Student: The target is a short-chain dehydrogenase from Pseudomonadota, possibly just one domain of it. Its sequence is: MLCVPFGAQTMAREFSPQGIHVAHVGIDGAIDTEWIEKMFPQRYATKAHDGILNPDDIAEVYWQIHRQPRSAWTHEMDLRPWVEKF

The starting minibinder is: QRPLAFYVAPGNEDEEESSKALKELAERLKEKKNDLVVIVTSDAALADAVRELLKKKGVKDVAIVPQN

Computed backbone of the complex, before any changes:
């Protein structure tokens, strides 16, 4: 018996044979919200230079994942602003 | 019947929120009522944006579950 990590990848493996696409999208950055504006104003100020993830741009990625053909499904990806160091 | 496509849309993930989100996803998959289930951890604004875009694209029977 190999290590069985619990998480989104395990879920994707279990449901993929049933024709169900489970994708895990990691968000590596702050999303444009009132909470970030209030709690992290210096980081929020970087919004003027694309430092904050736009929820509409993220939603478009989810739409594109939804459209993927079965021969090329995404299992895991990360999203981050182009200016974000990693 | 159309294949169901499910997405897990975590914010900054921790173990407790991930476990809760995965349980919710499993519950939705068992219901078989949706063409698409999207779990959005920790961000109502993202959930709203996803809901509006998918509605505009004509995706039927979508569950959007914010975690907040």
């Amino acid at each position: 018996m190999l290590c069985v990590p619990f998480g989104a990848q395990t879920m994707a493996r279990e449901f993929s044979p049933q024709g169900i696409h489970v994708a895990h999208v990691g968000i590596d950055g702050a999303i444009d919200t009132e909470w970030i504006e209030k709690m992290f104003p210096q980081r929020y100020a970087t919004k003027a230079h694309d430092g904050i993830l736009n929820p509409d741009d993220i939603a478009e990625v989810y739409w594109q994942i939804h459209r993927q053909p079965r021969s090329a499904w995404t299992h895991e990806m990360d999203l981050r602003p182009w200016v974000e160091k990693f | 019947q159309r294949p169901l496509a499910f997405y897990v849309a975590p914010g900054n993930e921790d173990e407790e929120e991930s476990s809760k989100a995965l349980k919710e996803l499993a519950e939705r998959l068992k219901e078989k009522k949706n063409d698409l289930v999207v779990i959005v951890t920790s961000d109502a604004a993202l959930a709203d944006a996803v809901r509006e875009l998918l509605k505009k694209k004509g995706v039927k029977d979508v569950a959007i579950v914010p975690q907040n």

What does the site look like?

Tutor: It is largely hydrophobic. The binder's first helix lies against target Gly7, Met11 and Ile20, and its second covers target Pro55, Ile58, Ala59, Glu60, Tyr62 and Trp63. All structures and outcomes here are computed predictions, not laboratory measurements.

Student: What affinity change is expected from the binder swaps Ala9→Phe and Glu13→Asn?

Tutor: None to speak of is predicted, so the starting design stays. Ala9 grazes target Val25, whereas Phe9 rests on target Gly7 and makes a backbone hydrogen bond to target His24, without evident benefit. Position 13 has no lasting contact either way.

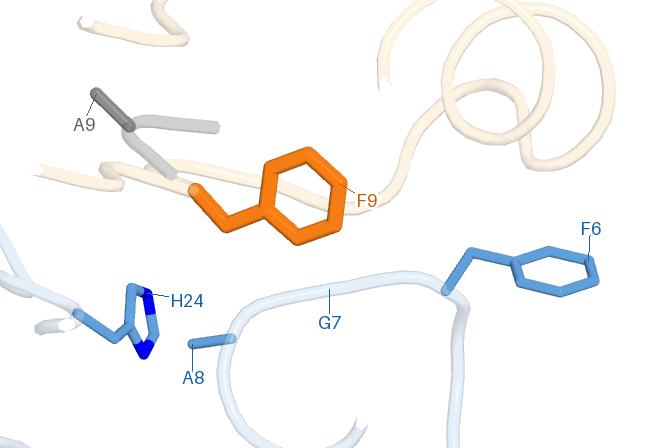
Ala9→Phe near target Gly7 and His24, with the old binder overlaid on the new pose, the old side chain gray, the new orange and target residues blue. Only one of the repeated predictions is pictured each time, with dashes for its possible hydrogen bonds; the text counts only contacts that most of the models share.

Student: How should Glu13→Leu, Val50→Ile and Leu53→His affect binding?

Tutor: They are expected to enhance it, and all are kept. His53 retains leucine's packing against target Ala59 and Glu60 and adds a hydrogen bond to that glutamate, plausibly suiting a polar edge. Ile50 covers target Ala59 and Tyr62 as valine does, and Leu13 newly brushes target Gly7 and Met11. No single swap can take the credit.

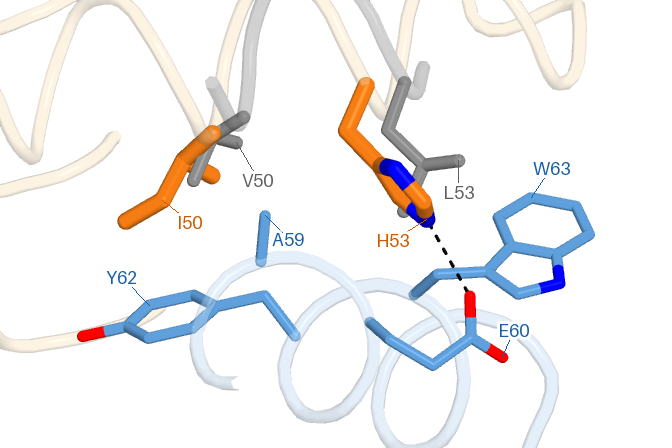
Leu53→His and Val50→Ile beside target Ala59, Glu60 and Tyr62.

Student: Do Tyr7→Glu and Ala49→Leu improve recognition over the best design so far?

Tutor: No, predicted recognition is unaffected, and neither is kept. Glu7 loses tyrosine's faint contact with target His21 and Ala23, while Leu49, like alanine, sits on target Pro55. The binder shifts, and its Lys57 gains a salt bridge to target Glu60.

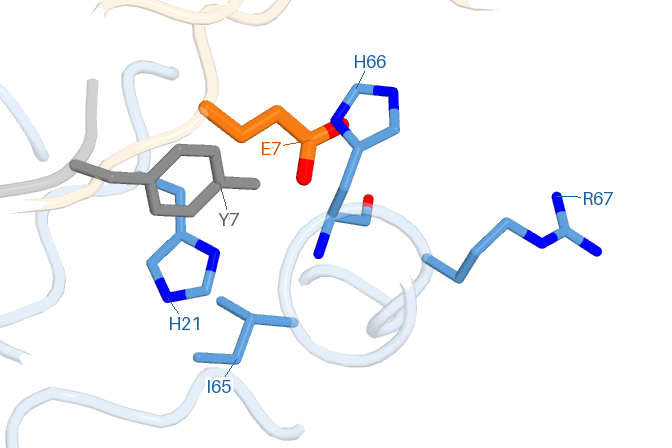
Tyr7→Glu near target His21 and His66, with the old binder overlaid on the new pose.

Student: Is Pro10→Glu with Asn34→Asp a favourable change?

Tutor: Yes, it is predicted to be, and both carry forward. Pro10 skims target residues His24 through Ile27, Glu10 skims only Val25, and position 34 has no steady contact. Binder Lys57 gains a salt bridge to target Glu60, while binder Ala49 leaves target Pro55. These contacts don't clearly explain the gain.

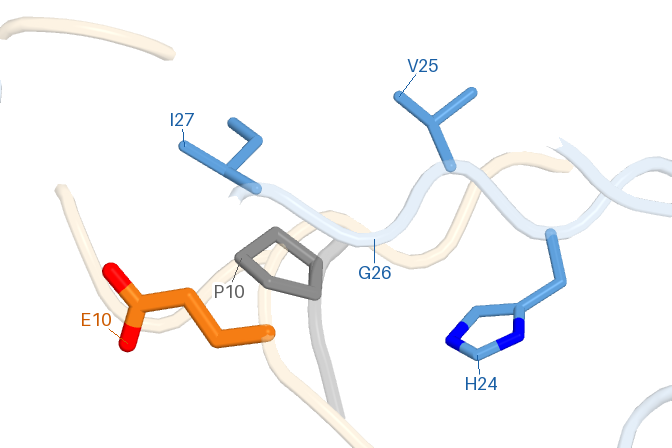
Pro10→Glu beside target His24 through Ile27.

Student: What happens to affinity with Ala9→Ser, Ala26→Arg and Leu36→Phe?

Tutor: An increase is expected, making this the best design so far. Unlike alanine, Arg26 reaches target Glu14 and forms a salt bridge. Ser9 lightly touches more of the target strand around Val25, and Phe36, like leucine, grazes target His66. Binder Asn12 and Leu29 also pick up target Phe6 and Phe15, respectively. The charge pair is a plausible contributor, though it isn't isolated.

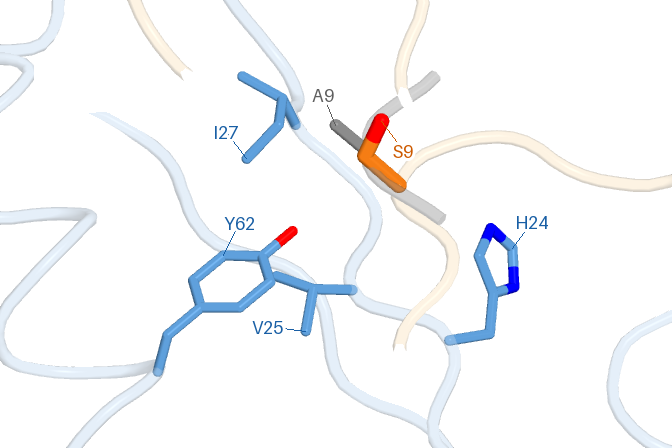
Ala9→Ser near target His24, Val25, Ile27 and Tyr62.

Student: What is the expected effect of Ser18→Lys, Phe36→Asp and Lys57→Gly?

Tutor: They are expected to diminish binding and are dropped. Lys18 loses serine's contact with target Phe6, and Asp36 still only skims target His66. Gly57 lacks the long side chain that lysine lays against target Trp63. Uncovering those aromatic rings may be costly, although the whole pose also moves.

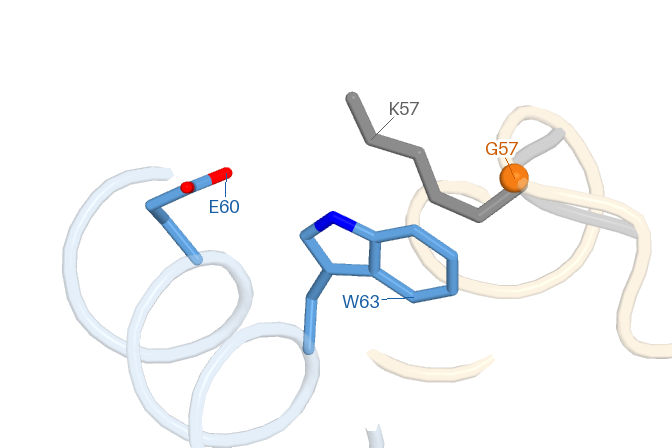
Lys57→Gly beside target Glu60 and Trp63.

Student: Do Leu4→Phe, Tyr7→Met and Leu29→Phe confer better recognition?

Tutor: No, modelled recognition worsens, so none stays. Phe4 loses leucine's backbone hydrogen bond with target His21. Tyr7 lies against target Tyr62, Ile65 and His66, hydrogen bonding to the last; Met7 instead meets target Ala8 and Met11 and pairs with the backbone of Ala23 and Val25. Phe29 trades target Phe15 for Gln18. The new contacts apparently don't repay the lost ones.

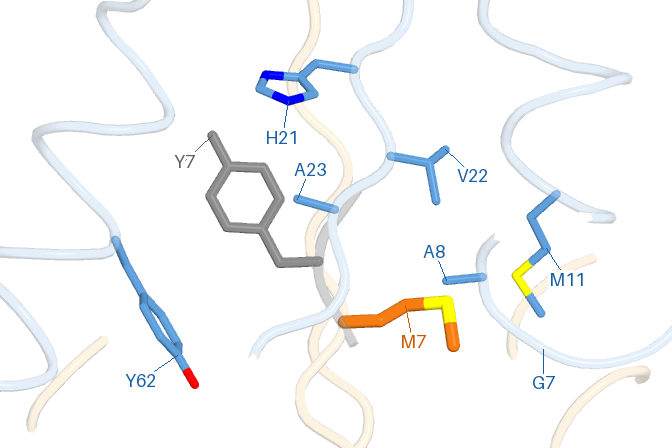
Tyr7→Met with target Ala8, Met11, Ala23 and Tyr62.

Student: Are Gln1→Pro, Glu10→Ala and Asn12→Pro favourable?

Tutor: No, they are predicted to be strongly unfavourable and are discarded. Position 1 stays off the target, Ala10 loses slight contacts with target His24 and Val25, and Pro12 leaves target Phe6 to graze Gly7. That hardly explains so large a drop; proline's rigid backbone may distort the loop at position 12.

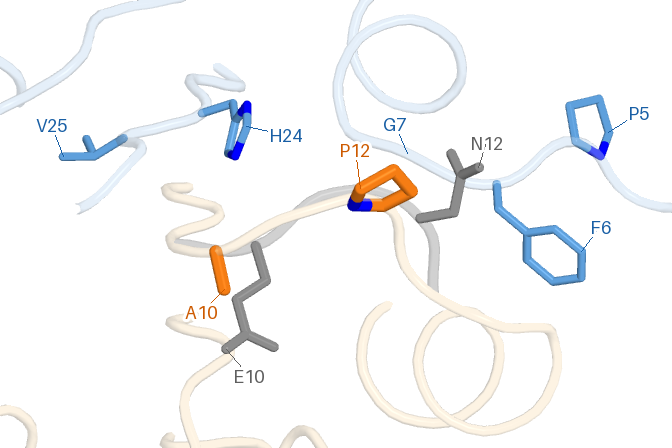
Asn12→Pro and Glu10→Ala near target Phe6, Gly7, His24 and Val25.

Student: How does affinity change in the Ser18→Glu, Leu29→Ile variant?

Tutor: Hardly at all in the prediction, so it isn't adopted. Glu18 keeps serine's contact with target Phe6. Ile29 covers target Phe15 and Ile20 just as leucine does, as seems reasonable for an aliphatic side chain of equal size.

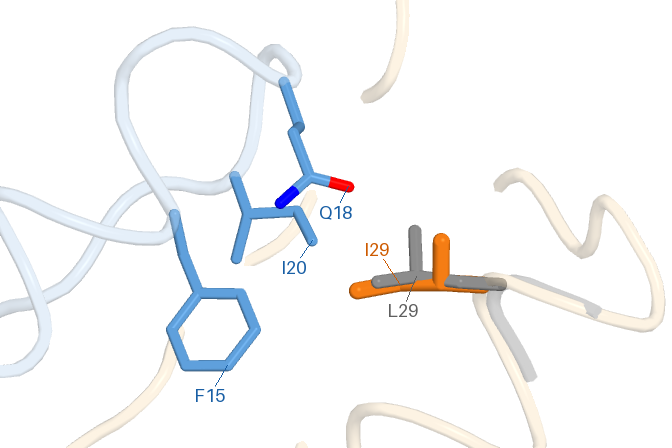
Leu29→Ile beside target Phe15, Gln18 and Ile20.

Student: What should Ala5→Asp and Glu10→Gln do to binding?

Tutor: No effect is expected, and the best design so far stands. Where alanine makes only glancing contacts, Asp5 rests on target Ile20 and pairs backbones with target His21. Gln10 remains at the fringe, near target His24. Extra contacts need not mean tighter predicted binding.

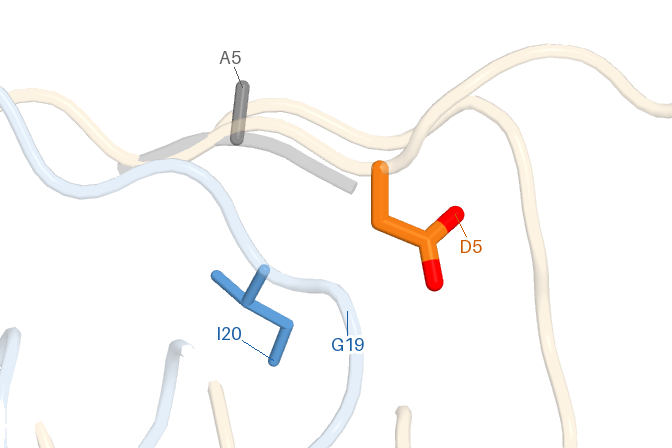
Ala5→Asp near target Gly19 and Ile20, with the old binder overlaid on the new pose.

Student: Is recognition improved by Phe36→Leu, Leu54→Thr and Lys57→Thr?

Tutor: No, predicted recognition worsens sharply, and they are rejected. Leu54 presses against target Trp63, but the shorter, more polar Thr54 has no stable contact. Thr57 still reaches that ring, Leu36 loses a faint touch on target His66, and the binder repositions. Losing hydrophobic cover on the tryptophan is a likely, unproven cause.

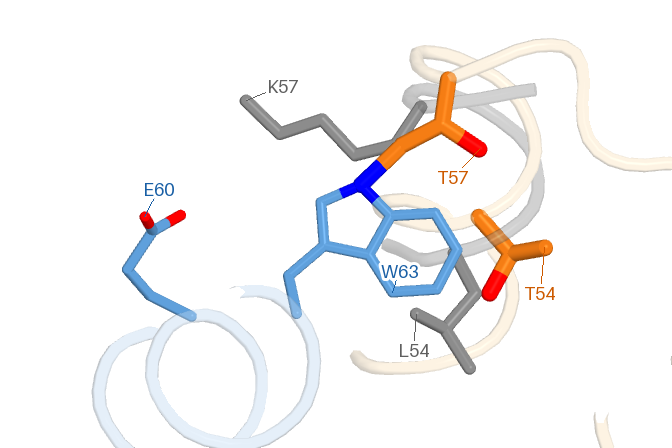
Lys57→Thr and Leu54→Thr beside target Glu60 and Trp63.

Student: Would Arg2→Tyr, Leu4→His and Glu10→Leu be favourable?

Tutor: They are computed to be neutral and aren't kept. Arg2 only brushes the target, whereas Tyr2 lies against target Gly19 and Arg70, with a backbone hydrogen bond to the latter. Leu10 gains one to target His24. His4, however, loses leucine's hold on target Ile20 and His21, so gains and losses may cancel.

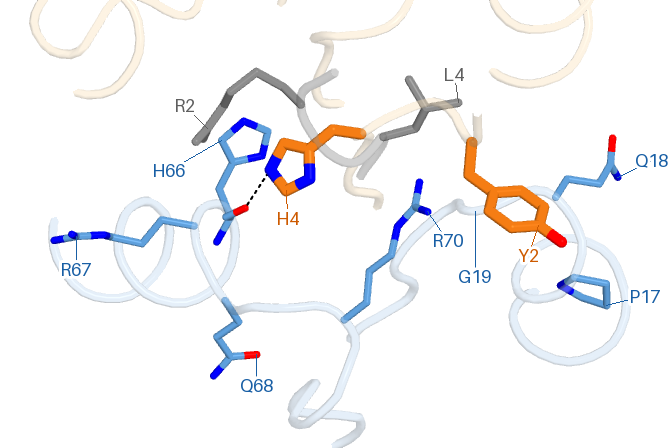
Leu4→His and Arg2→Tyr near target Gly19, His66 and Arg70.

Student: What affinity change comes with Phe6→Leu and Tyr7→Phe?

Tutor: Essentially none is expected, so neither carries forward. Leu6 preserves the packing with target Met11 and Val22 and the backbone bonds to target His21 and Ala23. Phe7 stays on target Tyr62 and Ile65 but loses the hydrogen bonds to target His66, suggesting that tyrosine's hydroxyl is dispensable here.

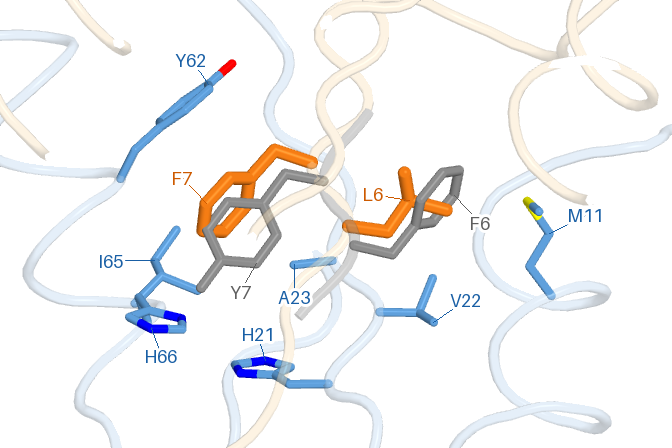
Tyr7→Phe and Phe6→Leu with target Met11, Val22, Tyr62 and His66.

Student: How are Ser18→Met and Ala45→Ser expected to affect binding?

Tutor: They are predicted to have no effect and are set aside. Met18 keeps serine's contact with target Phe6 and extends to target Met11, with no apparent reward. Ser45, like alanine, only just reaches target Thr33.

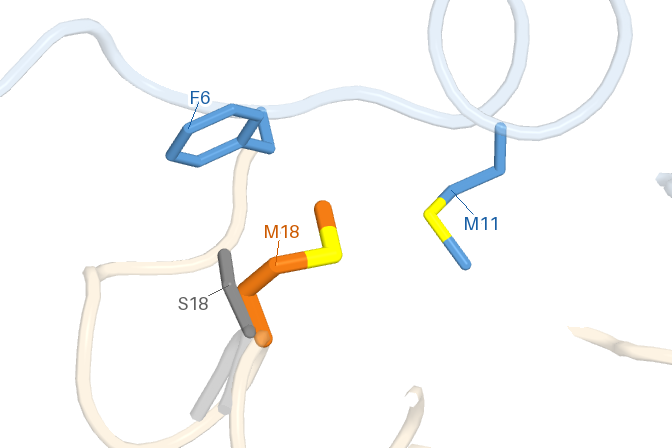
Ser18→Met beside target Phe6 and Met11.

Student: Do Phe6→Trp, Leu29→Phe and Ile50→Met improve recognition?

Tutor: No, modelled recognition is far worse, and none is retained. The bulkier Trp6 moves from target Met11 and Val22 to Tyr62 and His66, losing the backbone bond to target Ala23. Phe29 abandons target Phe15 and Ile20 for Gln18, while Met50 keeps isoleucine's partners. Both variants with Phe29 fare poorly, hinting that its ring fits badly, though it never appears alone.

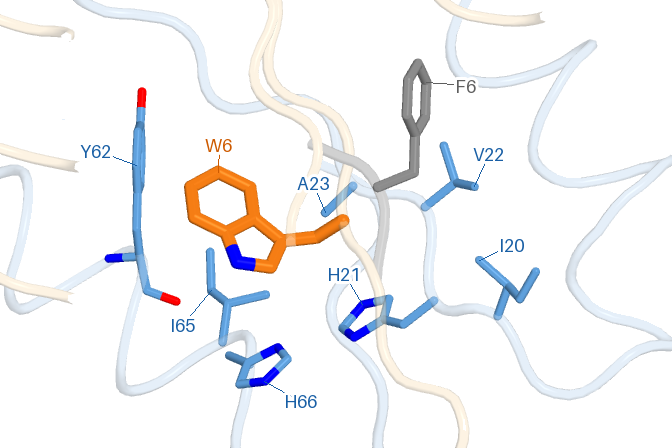
Phe6→Trp with target His21, Val22, Ala23, Tyr62 and His66.

Student: Are Arg2→Gln, Tyr7→Lys and Lys57→Thr favourable for binding?

Tutor: No, they are predicted to be highly unfavourable and are dropped. The binder can't be placed reliably, so its new contacts are unknown. In the best design so far, Arg2 only brushes the target, Tyr7 covers target Tyr62, Ile65 and His66, and Lys57 lies along target Trp63. A charge on that largely hydrophobic patch, or a shorter side chain by the tryptophan, could contribute.

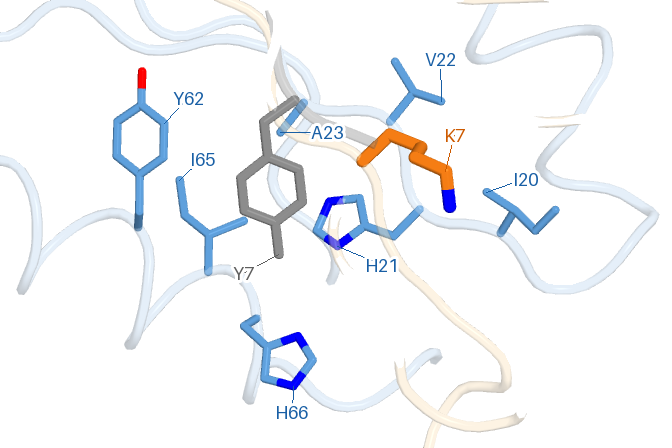
Tyr7→Lys with target Tyr62, Ile65 and His66.

Student: What affinity change is expected for Ser18→Tyr with Ala49→Val?

Tutor: An increase is predicted, and this becomes the best design so far. Serine meets only target Phe6, whereas Tyr18 spans target Phe6, Thr10 and Met11. Val49 adds target Asp56 to alanine's contact with Pro55, which binder Leu46 now meets too. A broad ring and a branched side chain may fill these surfaces better, but their shares can't be separated.

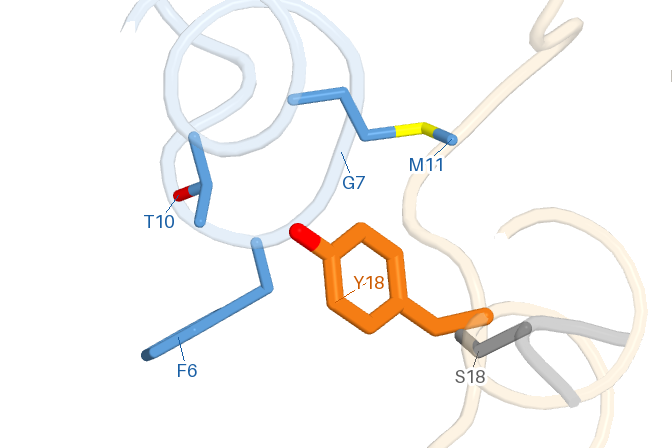
Ser18→Tyr beside target Phe6, Thr10 and Met11.

Student: What effect should Phe36→Leu and Leu46→Ile have on binding?

Tutor: They are expected to weaken it, so neither is kept. Leu36 loses the ring's light touch on target His66. In the second helix, Ile46 stays on target Pro55 but trades target Ile58 for Ile31. Farther away, binder Arg26 loses its salt bridge to target Glu14, and binder Leu29 leaves target Phe15 and Ile20. Those indirect losses may account for the decline.

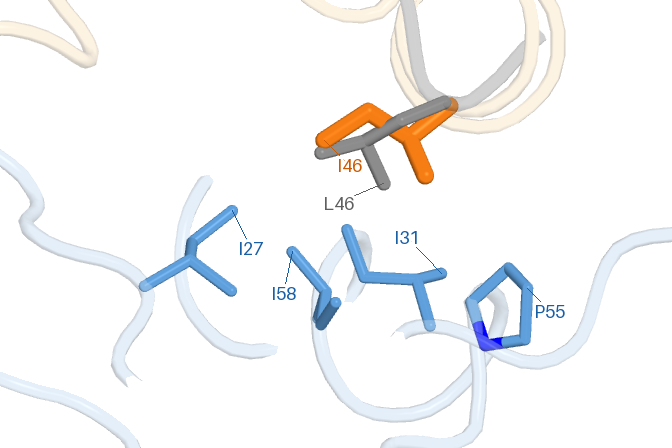
Leu46→Ile near target Ile31, Pro55 and Ile58.

Student: Do Tyr7→Ile, Tyr18→Leu and Leu54→Val improve recognition?

Tutor: No, predicted recognition worsens, and all are discarded. Tyr7, which now rests on target Gly7 and Ala8, gives way to an isoleucine on target Val25 and Tyr62. Leu18 keeps target Met11 but loses Phe6 and Thr10, and the shorter Val54 still meets target Trp63. Smaller side chains may cover the site less fully, though no swap is isolated.

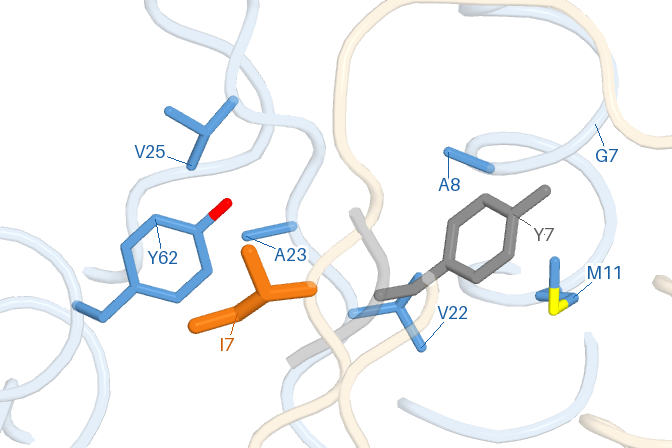
Tyr7→Ile with target Gly7, Ala8, Val25 and Tyr62.

Student: Which design is best overall?

Tutor: The variant that adds Ser18→Tyr and Ala49→Val. It also carries Ala9→Ser, Pro10→Glu, Glu13→Leu, Ala26→Arg, Asn34→Asp, Leu36→Phe, Val50→Ile and Leu53→His. It is predicted to bind far better than the start, with a confidently modelled interface. Its sequence is: QRPLAFYVSEGNLDEEEYSKALKELRERLKEKKDDFVVIVTSDAALADVIREHLKKKGVKDVAIVPQN

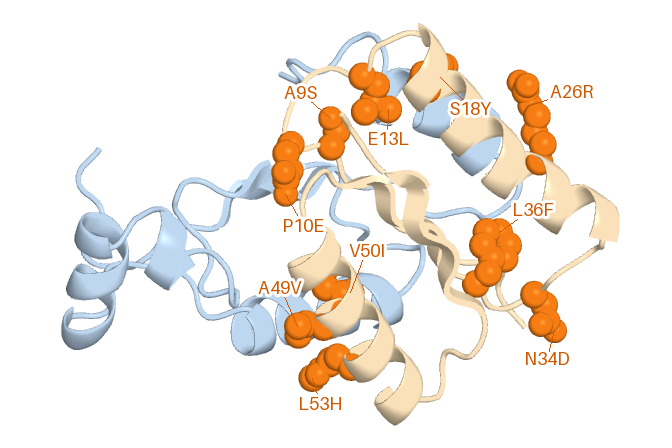
The final complex, with the target pale blue, the binder pale orange and side chains that differ from the start as orange spheres.

Student: So what does this target want from a binder?

Tutor: The predictions favour two helices with hydrophobic faces and polar partners at their edges. On the first, they favour tyrosine at position 18 over target Phe6, Thr10 and Met11, aliphatic side chains at 22, 25 and 29 around target Phe15, and arginine at 26 opposite target Glu14. On the second, binder Leu46, Val49 and Ile50 cover the stretch from target Pro55 to Tyr62, binder His53 hydrogen bonds to target Glu60, and binder Leu54 and Lys57, with nearby Val59, cover target Trp63. The N-terminal loop contributes too, but its partners vary between poses.

The predictions disfavour variants with shorter side chains at binder positions 54 or 57, phenylalanine at 29, tryptophan at 6, proline at 12, lysine at 7 or 18, or a replacement for Phe36. Each of those swaps comes with others, so treat them as cautions rather than isolated effects.